# Nanobody variants against a YafQ family toxin

The target was a YafQ family toxin from a type II toxin-antitoxin system of Lactobacillales, possibly a single domain of the protein.

Target sequence: MNKIRFTSAFKRDYKRYKKKHYPMTKIDKAICLIASEEIDILINQYRLHNLKGEWQGYKELHVDGDTLIIYIDQKGIVTLTRLGTHDQLF

Starting nanobody (VHH): QVQLVESGGGLVQAGGSLRLSCAASGFILSRYAVAWFRRAPGKEREFVAAILARGNTTFYTDSVKGRFTISRDHAKNTVSLQMNSLRPEDTAVYYCATLSLETWELYWGQGTRVTVSA

This is the structural model for those sequences.
């Protein structure tokens, strides 16, 4: 069974989006897809791709046009790392 | 404590139908996203279907679209997976799972076996 983890930063990011009344169903769906390892859906519908530079080894997906999730998969352990806009995360 | 129990598995011939049920103990299941996964012998777990909390949003893996339907039964506090037009390739142990974004934990049931014979 794969494990899923959340960083403290991701939990804070998530709470921030909830407080500003973002439609959290979009984020929750993306999280479910990541946890389900639905890589083809993530690539084709969420534009999943590998990050470079200081984020080498991490993956990014687009929940919508401005909202991103950054995570890493290491040996079957998925760690949701950040949630936010390009400006907030880069 | 969150506990999930699957039921409804069994042996069925190709073309047949089964209805799986996922029941929650000690909490209201409609507050959580619920997903069905399956694991065929010798294969990795794969996603089948999900229903999100709040509203009726559902999504399915491509191989089951049009054949499987996930739904909630609020009166029974269950989530069901109606499986029609079953194929031998659907043979697997089926698990329901929920991810709590209040506790940041993923919970699994114990699984129910589905065998589809040719």
């Amino acid at each position: 069974m794969n494990k899923i983890r959340f960083t403290s930063a991701f939990k804070r990011d998530y709470k921030r989006y909830k407080k500003k009344h973002y439609p959290m169903t979009k984020i929750d769906k993306a999280i479910c897809l990541i946890a389900s390892e639905e890589i083809d859906i993530l690539i084709n519908q969420y534009r999943l791709h590998n990050l470079k530079g200081e984020w080498q080894g991490y993956k990014e997906l687009h929940v919508d046009g401005d909202t991103l999730i950054i995570y890493i998969d290491q040996k079957g352990i998925v760690t949701l790392t950040r949630l936010g806009t390009h400006d907030q995360l880069f | 404590q969150v506990q999930l129990v699957e039921s409804g598995g069994g042996l069925v011939q190709a073309g047949g139908s089964l209805r799986l049920s996922c029941a929650a103990s000690g909490f209201i299941l409609s507050r959580y996203a619920v997903a069905w996964f399956r694991r065929a012998p010798g294969k990795e777990r794969e996603f089948v279907a999900a229903i999100l909390a709040r509203g009726n949003t559902t999504f399915y893996t491509d191989s089951v679209k049009g054949r499987f339907t996930i739904s909630r039964d609020h009166a029974k506090n269950t989530v069901s997976l109606q499986m029609n037009s079953l194929r031998p390739e659907d043979t697997a142990v089926y698990y329901c799972a929920t991810l709590s974004l209040e506790t940041w934990e993923l919970y699994w049931g114990q699984g129910t076996r589905v065998t589809v014979s040719a």

The site combined the target's N-terminal segment, including strand residues I4 and F6, with a helical surface running from K11 and Y14 through D28, K29 and C32 to S36. Numbering is sequential along each chain and follows no antibody scheme. All structures and effects of edits were inferred from computed predictions, and none was measured. Each mutant was compared with its parent, the best design up to that point.

## CDR3 and the surface around target F6

The first mutant changed W to D at position 104, where the binder's tryptophan lay against target F6, F10, K11 and Y14. With aspartate swapped in, the nanobody ended up a far weaker predicted binder. It could not be placed reliably on the target, but a small charged group probably suited this aromatic patch poorly.

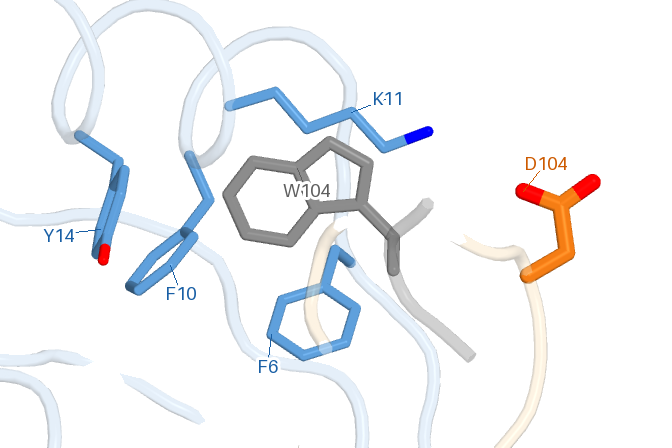
W to D at position 104, overlaid on the parent's pose, with the old side chain gray, the new one orange, and target F6, F10, K11 and Y14 blue. Here and below, any dashes link polar atoms that lie close in one sampled model; the text goes by what most predictions agree on, which may be fewer bonds.

L to Y at position 99 replaced a leucine that touched target F6. According to the prediction, this made the binder worse at holding the target. The tyrosine met target I4 and A35 instead, suggesting that the larger ring did not fit leucine's place beside F6.

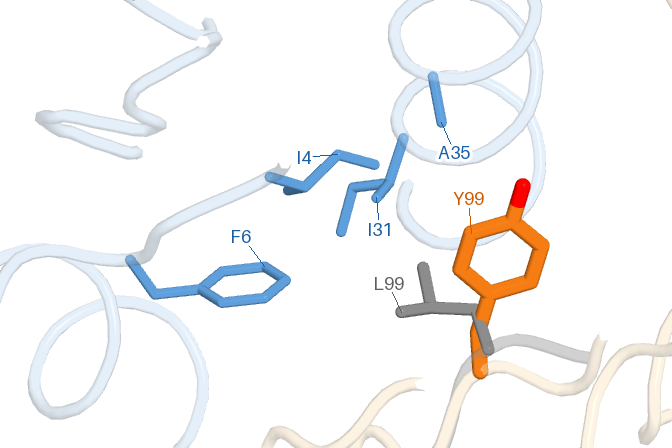
L to Y at position 99, with target I4, F6, I31 and A35.

## The CDR loops along the target's helices

One mutant combined A to Q at position 33 in CDR1 with F to K at position 59 in CDR2. The alanine had grazed target C32, and the phenylalanine had rested on K29 and L33. Predicted affinity decreased relative to the parent. The pose shifted: binder Q33 hydrogen-bonded to target D28, K59 only brushed target T25, and L101 lost target F6 and D28. Neither edit could be blamed alone.

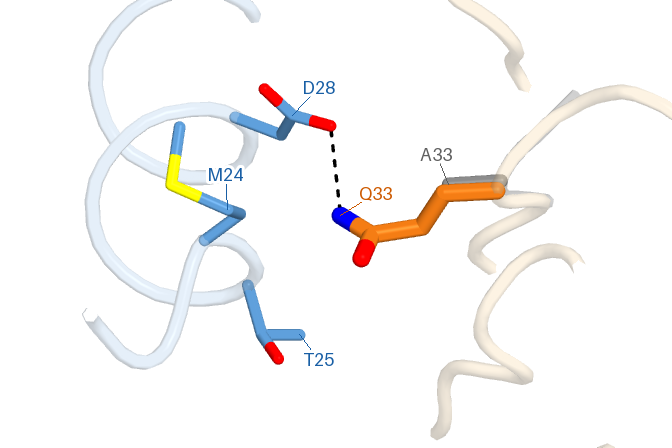
A to Q at position 33, with the parent overlaid on the new pose beside target M24, T25 and D28.

L to T at position 52 altered a CDR2 contact with target K29. The edit weakened predicted binding. No dependable pose emerged, though the shorter, more polar threonine may have covered the helix less well.

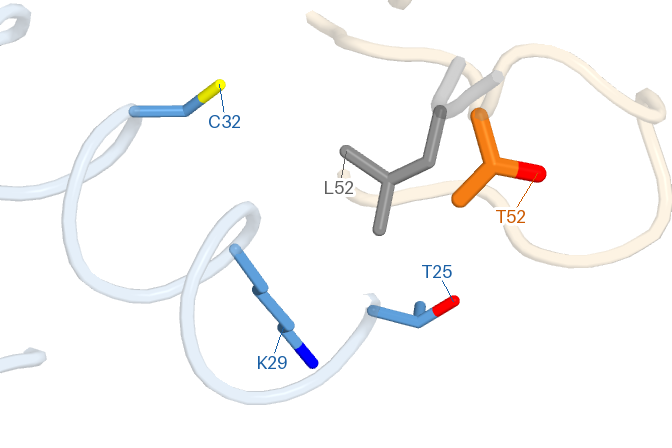
L to T at position 52, overlaid on the parent's pose, with target T25, K29 and C32.

W to L at position 104 replaced the ring lying against target F6, F10, K11 and Y14. This sequence was predicted to bind far more loosely. Its placement was uncertain, but the result suggested that hydrophobicity alone could not replace tryptophan's broad, flat surface.

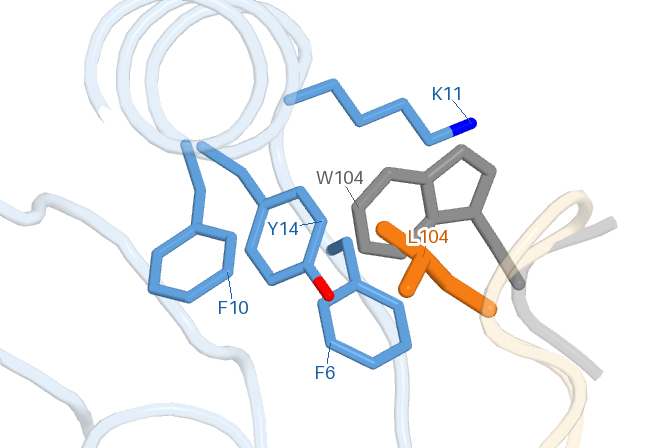
W to L at position 104, with target F6, F10, K11 and Y14.

T to E at position 57 came with E to T at position 102. The CDR2 threonine had skimmed target T25, while the CDR3 glutamate had no consistent partner. Relative to the parent, the pair made the modelled interaction stronger, and both were carried forward. Binder E57 formed a salt bridge with target K29, and T102 found no lasting contact. The charge pair was a plausible cause, although the edits were not separated here.

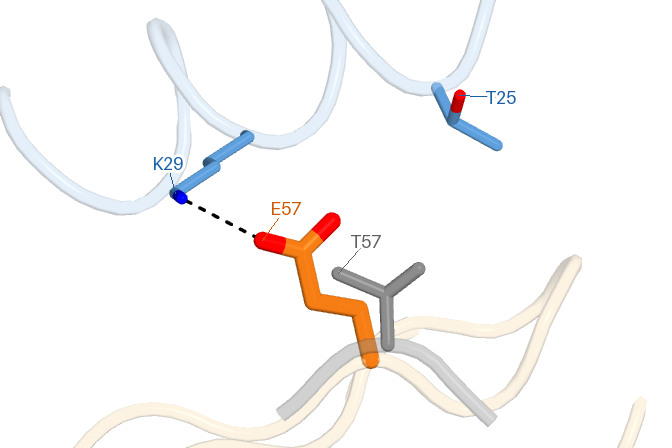
T to E at position 57, with target T25 and K29.

F to R at position 59 replaced a ring that now sat on target C32 and L33. Swapping in arginine left a far weaker binder in the prediction. Its positive charge lay near target K29, so repulsion probably compounded the loss of nonpolar contact.

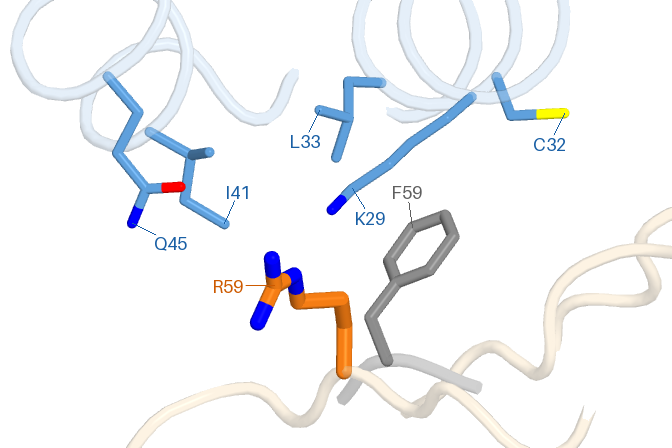
F to R at position 59, with target K29, C32, L33, I41 and Q45.

## CDR3 between strand and helices

E to D at position 57 was paired with L to H at position 101. The glutamate had bridged to target K29, and the leucine had nestled among F6, Y14, D28 and I31. According to the prediction, the mutant held the target less well. Binder D57 had no stable partner, and H101 kept only target Y14, adding a hydrogen bond to it. Either the shorter acid or the more polar ring could have been responsible.

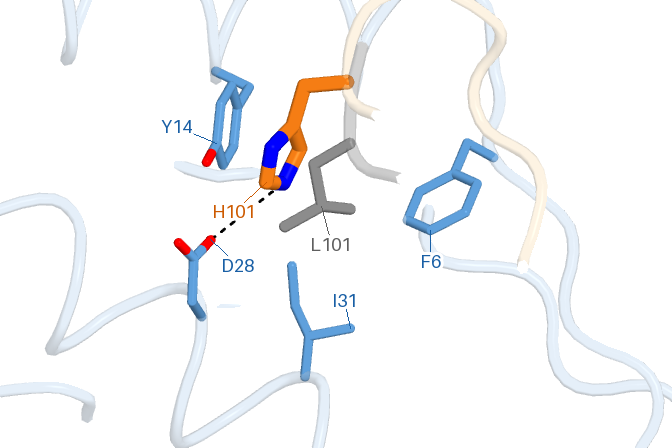
L to H at position 101, with target F6, Y14, D28 and I31.

L to H at position 99 and L to F at position 101 changed two leucines, the first touching target I4 and F6, the second F6, Y14, D28 and I31. Computed affinity fell far below the parent's. Without a trustworthy pose, contacts could not explain the drop.

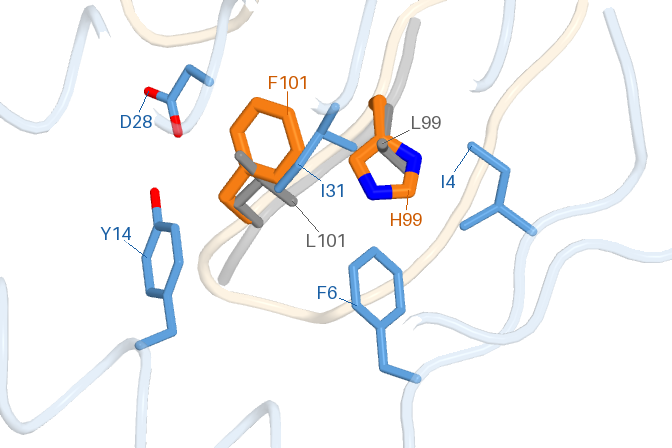
L to H at position 99 and L to F at position 101, with target I4, F6, Y14, D28 and I31.

L to Q at position 106 replaced a leucine lying on target I4. The edit improved predicted binding and joined the parent. Glutamine kept that contact and hydrogen-bonded to the I4 backbone, probably satisfying an exposed polar group on the strand. Elsewhere, binder R54 gained contact with target M24, while E57 stopped resting against target K29.

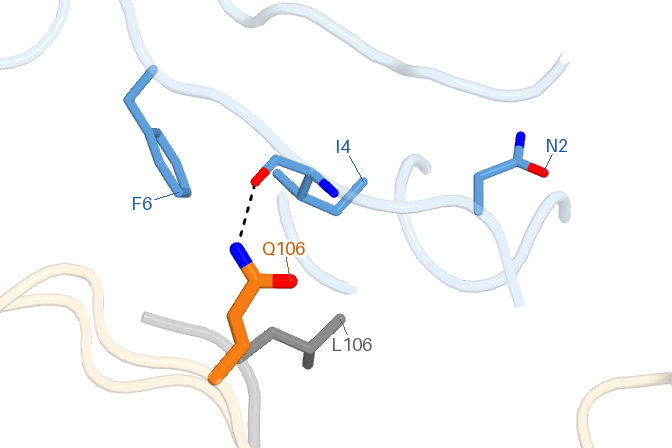
L to Q at position 106, with target N2, I4 and F6.

L to F at position 101 was combined with W to Q at position 104. In this parent the leucine touched target F6, D28 and I31, and the tryptophan F6, K11 and Y14. The resulting sequence bound much more loosely in the model. Binder F101 traded target F6 for C32, and L99 also lost F6. Binder Q104 hydrogen-bonded to the target's F6 backbone but left K11 and Y14, so the new bond apparently could not repay the lost packing.

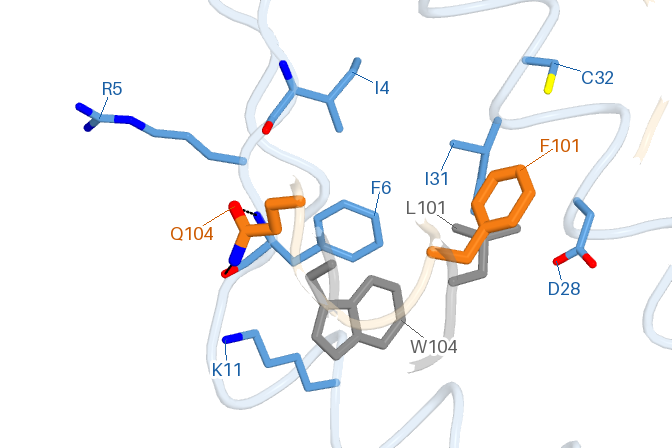
L to F at position 101 and W to Q at position 104, with target R5, F6, K11, D28, I31 and C32.

## Around target D28 and K29

L to E at position 52 changed a side chain resting on target D28, K29 and C32. Relative to the parent, it made the predicted interaction far weaker. Glutamate only grazed target T25 and K29, and binder R54 lost target M24. An acid was probably a poor substitute for nonpolar bulk so near target D28.

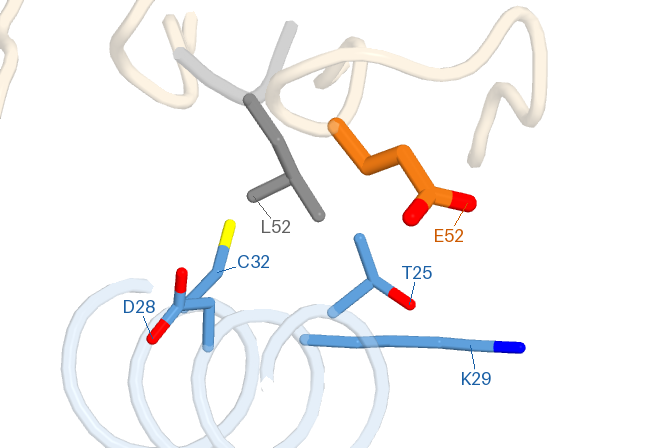
L to E at position 52, with target T25, D28, K29 and C32.

L to I at position 101 reshaped the residue touching target F6, D28 and I31. With this swap, the nanobody ended up a much weaker predicted binder. Isoleucine met target Y14 and I31, and binder Q106 gained a hydrogen bond to the target's N2 backbone, but R54 lost its hydrogen bond to target Y14 and its contact with M24. Branching nearer the backbone may have disturbed the local fit.

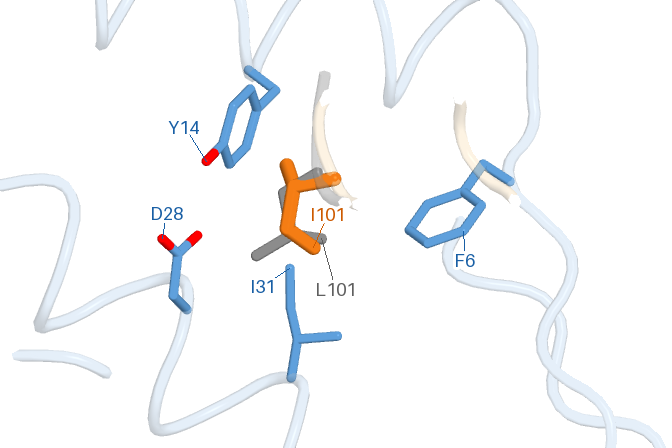
L to I at position 101, with target F6, Y14, D28 and I31.

F to E at position 59 replaced the ring against target K29 and L33. The prediction had this binder holding the target less well. Glutamate formed a salt bridge with K29 but lost L33. Since both charges fared worse here, nonpolar contact seemed to matter more than charge pairing.

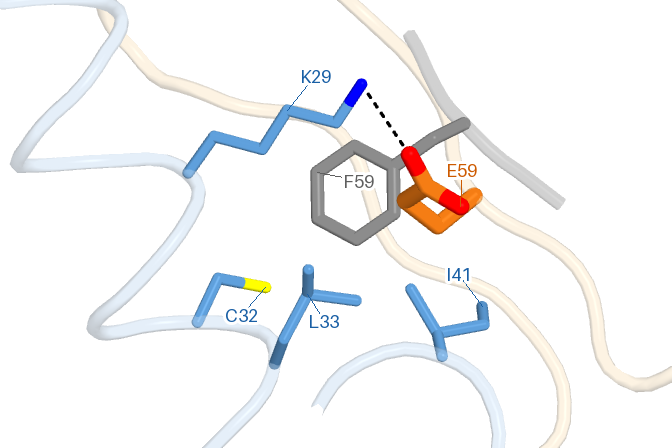
F to E at position 59, with target K29, C32, L33 and I41.

A to D at position 33 changed the alanine at the edge of target C32. Predicted affinity increased over the parent's, and the edit was kept. The aspartate sat near target D28, where like charges would ordinarily repel, so the contacts did not explain the gain.

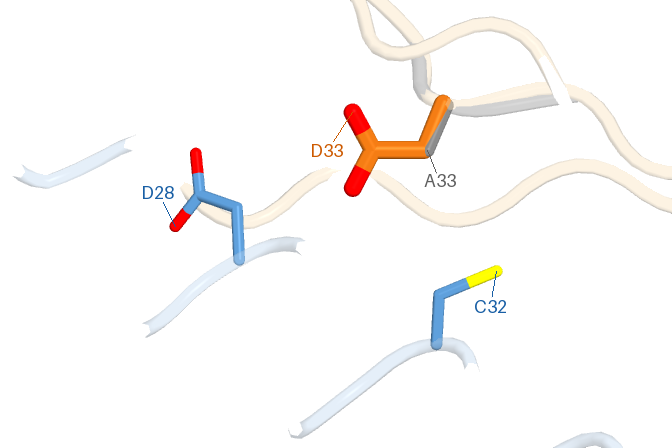
A to D at position 33, with target D28 and C32.

## CDR2 and CDR3 across the helical face

L to V at position 52 came with W to F at position 104. The leucine had touched target D28 and K29, and the tryptophan F6, K11 and Y14. Together the edits greatly weakened predicted binding. Valine scarcely reached D28, while phenylalanine kept the tryptophan's partners. Both were smaller, and either may have buried too little surface.

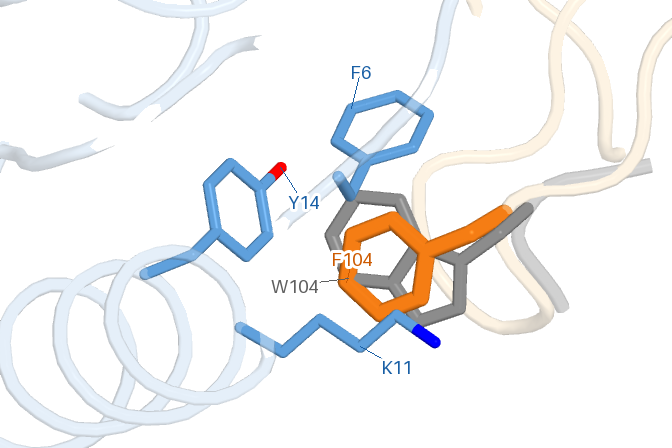
W to F at position 104, with target F6, K11 and Y14.

A to W at position 50 was paired with E to T at position 57, restoring the starting threonine. The alanine had brushed target C32, and the glutamate by now lay on T25. This sequence was predicted to bind more tightly and became the parent. Binder W50 covered target C32 and hydrogen-bonded to S36, while T57 stayed on target T25. Binder D33 also gained target C32, as L52 and F59 gave up some helix contact. The tryptophan seemed the likelier contributor, but was never tested alone.

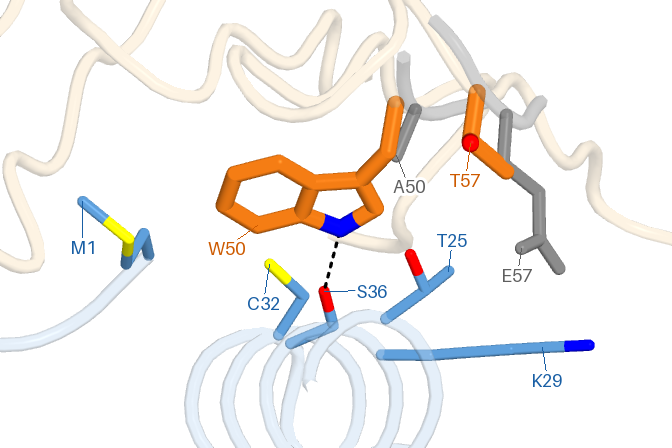
A to W at position 50 and E to T at position 57, with target T25, K29, C32 and S36.

L to Y at position 101 replaced the leucine among target F6, Y14, D28 and I31. Relative to the parent, the modelled interaction was about equally strong, and leucine was retained. Tyrosine reached the same residues, suggesting that this pocket could accept a ring if those contacts survived.

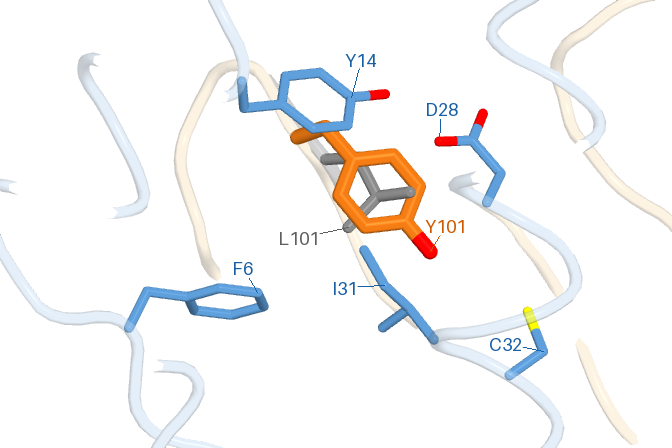
L to Y at position 101, with target F6, Y14, D28, I31 and C32.

L to F at position 52 came with W to M at position 104. The leucine lightly touched target T25, D28, K29 and C32, and the tryptophan lay on F6, K11 and Y14. With both swapped in, the nanobody ended up a far weaker predicted binder. Phenylalanine settled against target D28, K29 and C32, methionine kept the tryptophan's partners, and contacts elsewhere rearranged. Losing tryptophan was the likelier cause given the other edits at 104, though binder F52 could have contributed.

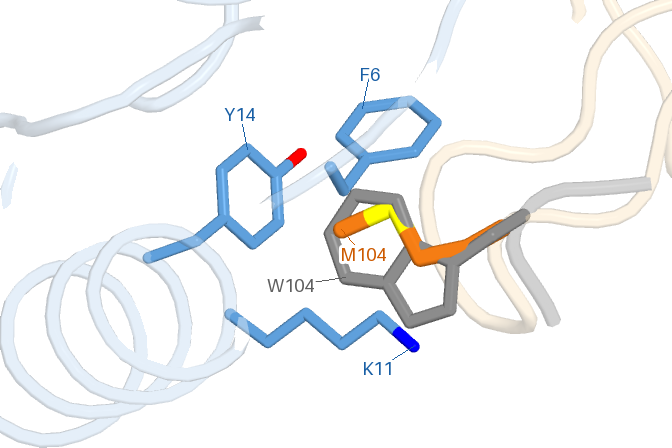
W to M at position 104, with target F6, K11 and Y14.

## The whole interface

The best design carried A to D at position 33, A to W at position 50, E to T at position 102 and L to Q at position 106. Its predicted binding was far better than the starting design's, and its interface was modelled with confidence.

Final sequence: QVQLVESGGGLVQAGGSLRLSCAASGFILSRYDVAWFRRAPGKEREFVAWILARGNTTFYTDSVKGRFTISRDHAKNTVSLQMNSLRPEDTAVYYCATLSLTTWEQYWGQGTRVTVSA

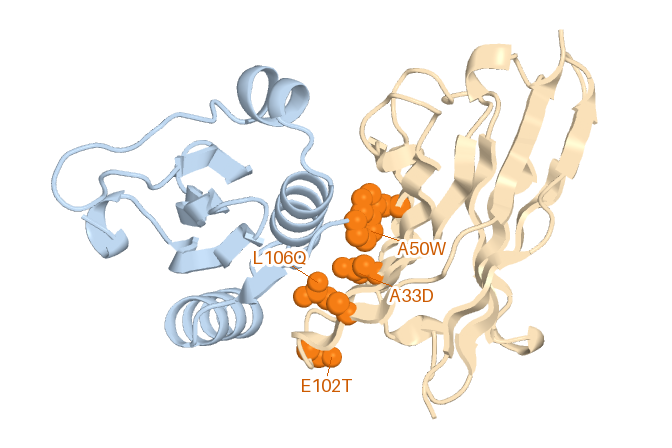
The final complex, with the target pale blue, the binder pale orange and side chains that differ from the start as orange spheres.

The predictions favored a hydrophobic CDR3 core around target F6 and Y14: tryptophan at binder position 104, leucine at 99, and leucine or tyrosine at 101. Beside it, they preferred glutamine at 106, able to hydrogen-bond to the target's strand. Along the helix, they favored leucine at 52, phenylalanine at 59 and, for unclear reasons, aspartate at 33. Tryptophan at 50 was favored together with threonine at 57, so an acid at 57 appeared dispensable. Binder R54, which paired with target D28 and hydrogen-bonded to Y14, was never varied, nor were the framework contacts with target M1, S36 and E38.

The changes to avoid, on these predictions, were replacing binder W104, putting a charge at 59, shortening or acidifying 52, and using tyrosine at 99 or isoleucine at 101. A new hydrogen bond or salt bridge generally did not pay when that side chain gave up its nonpolar contacts to make it.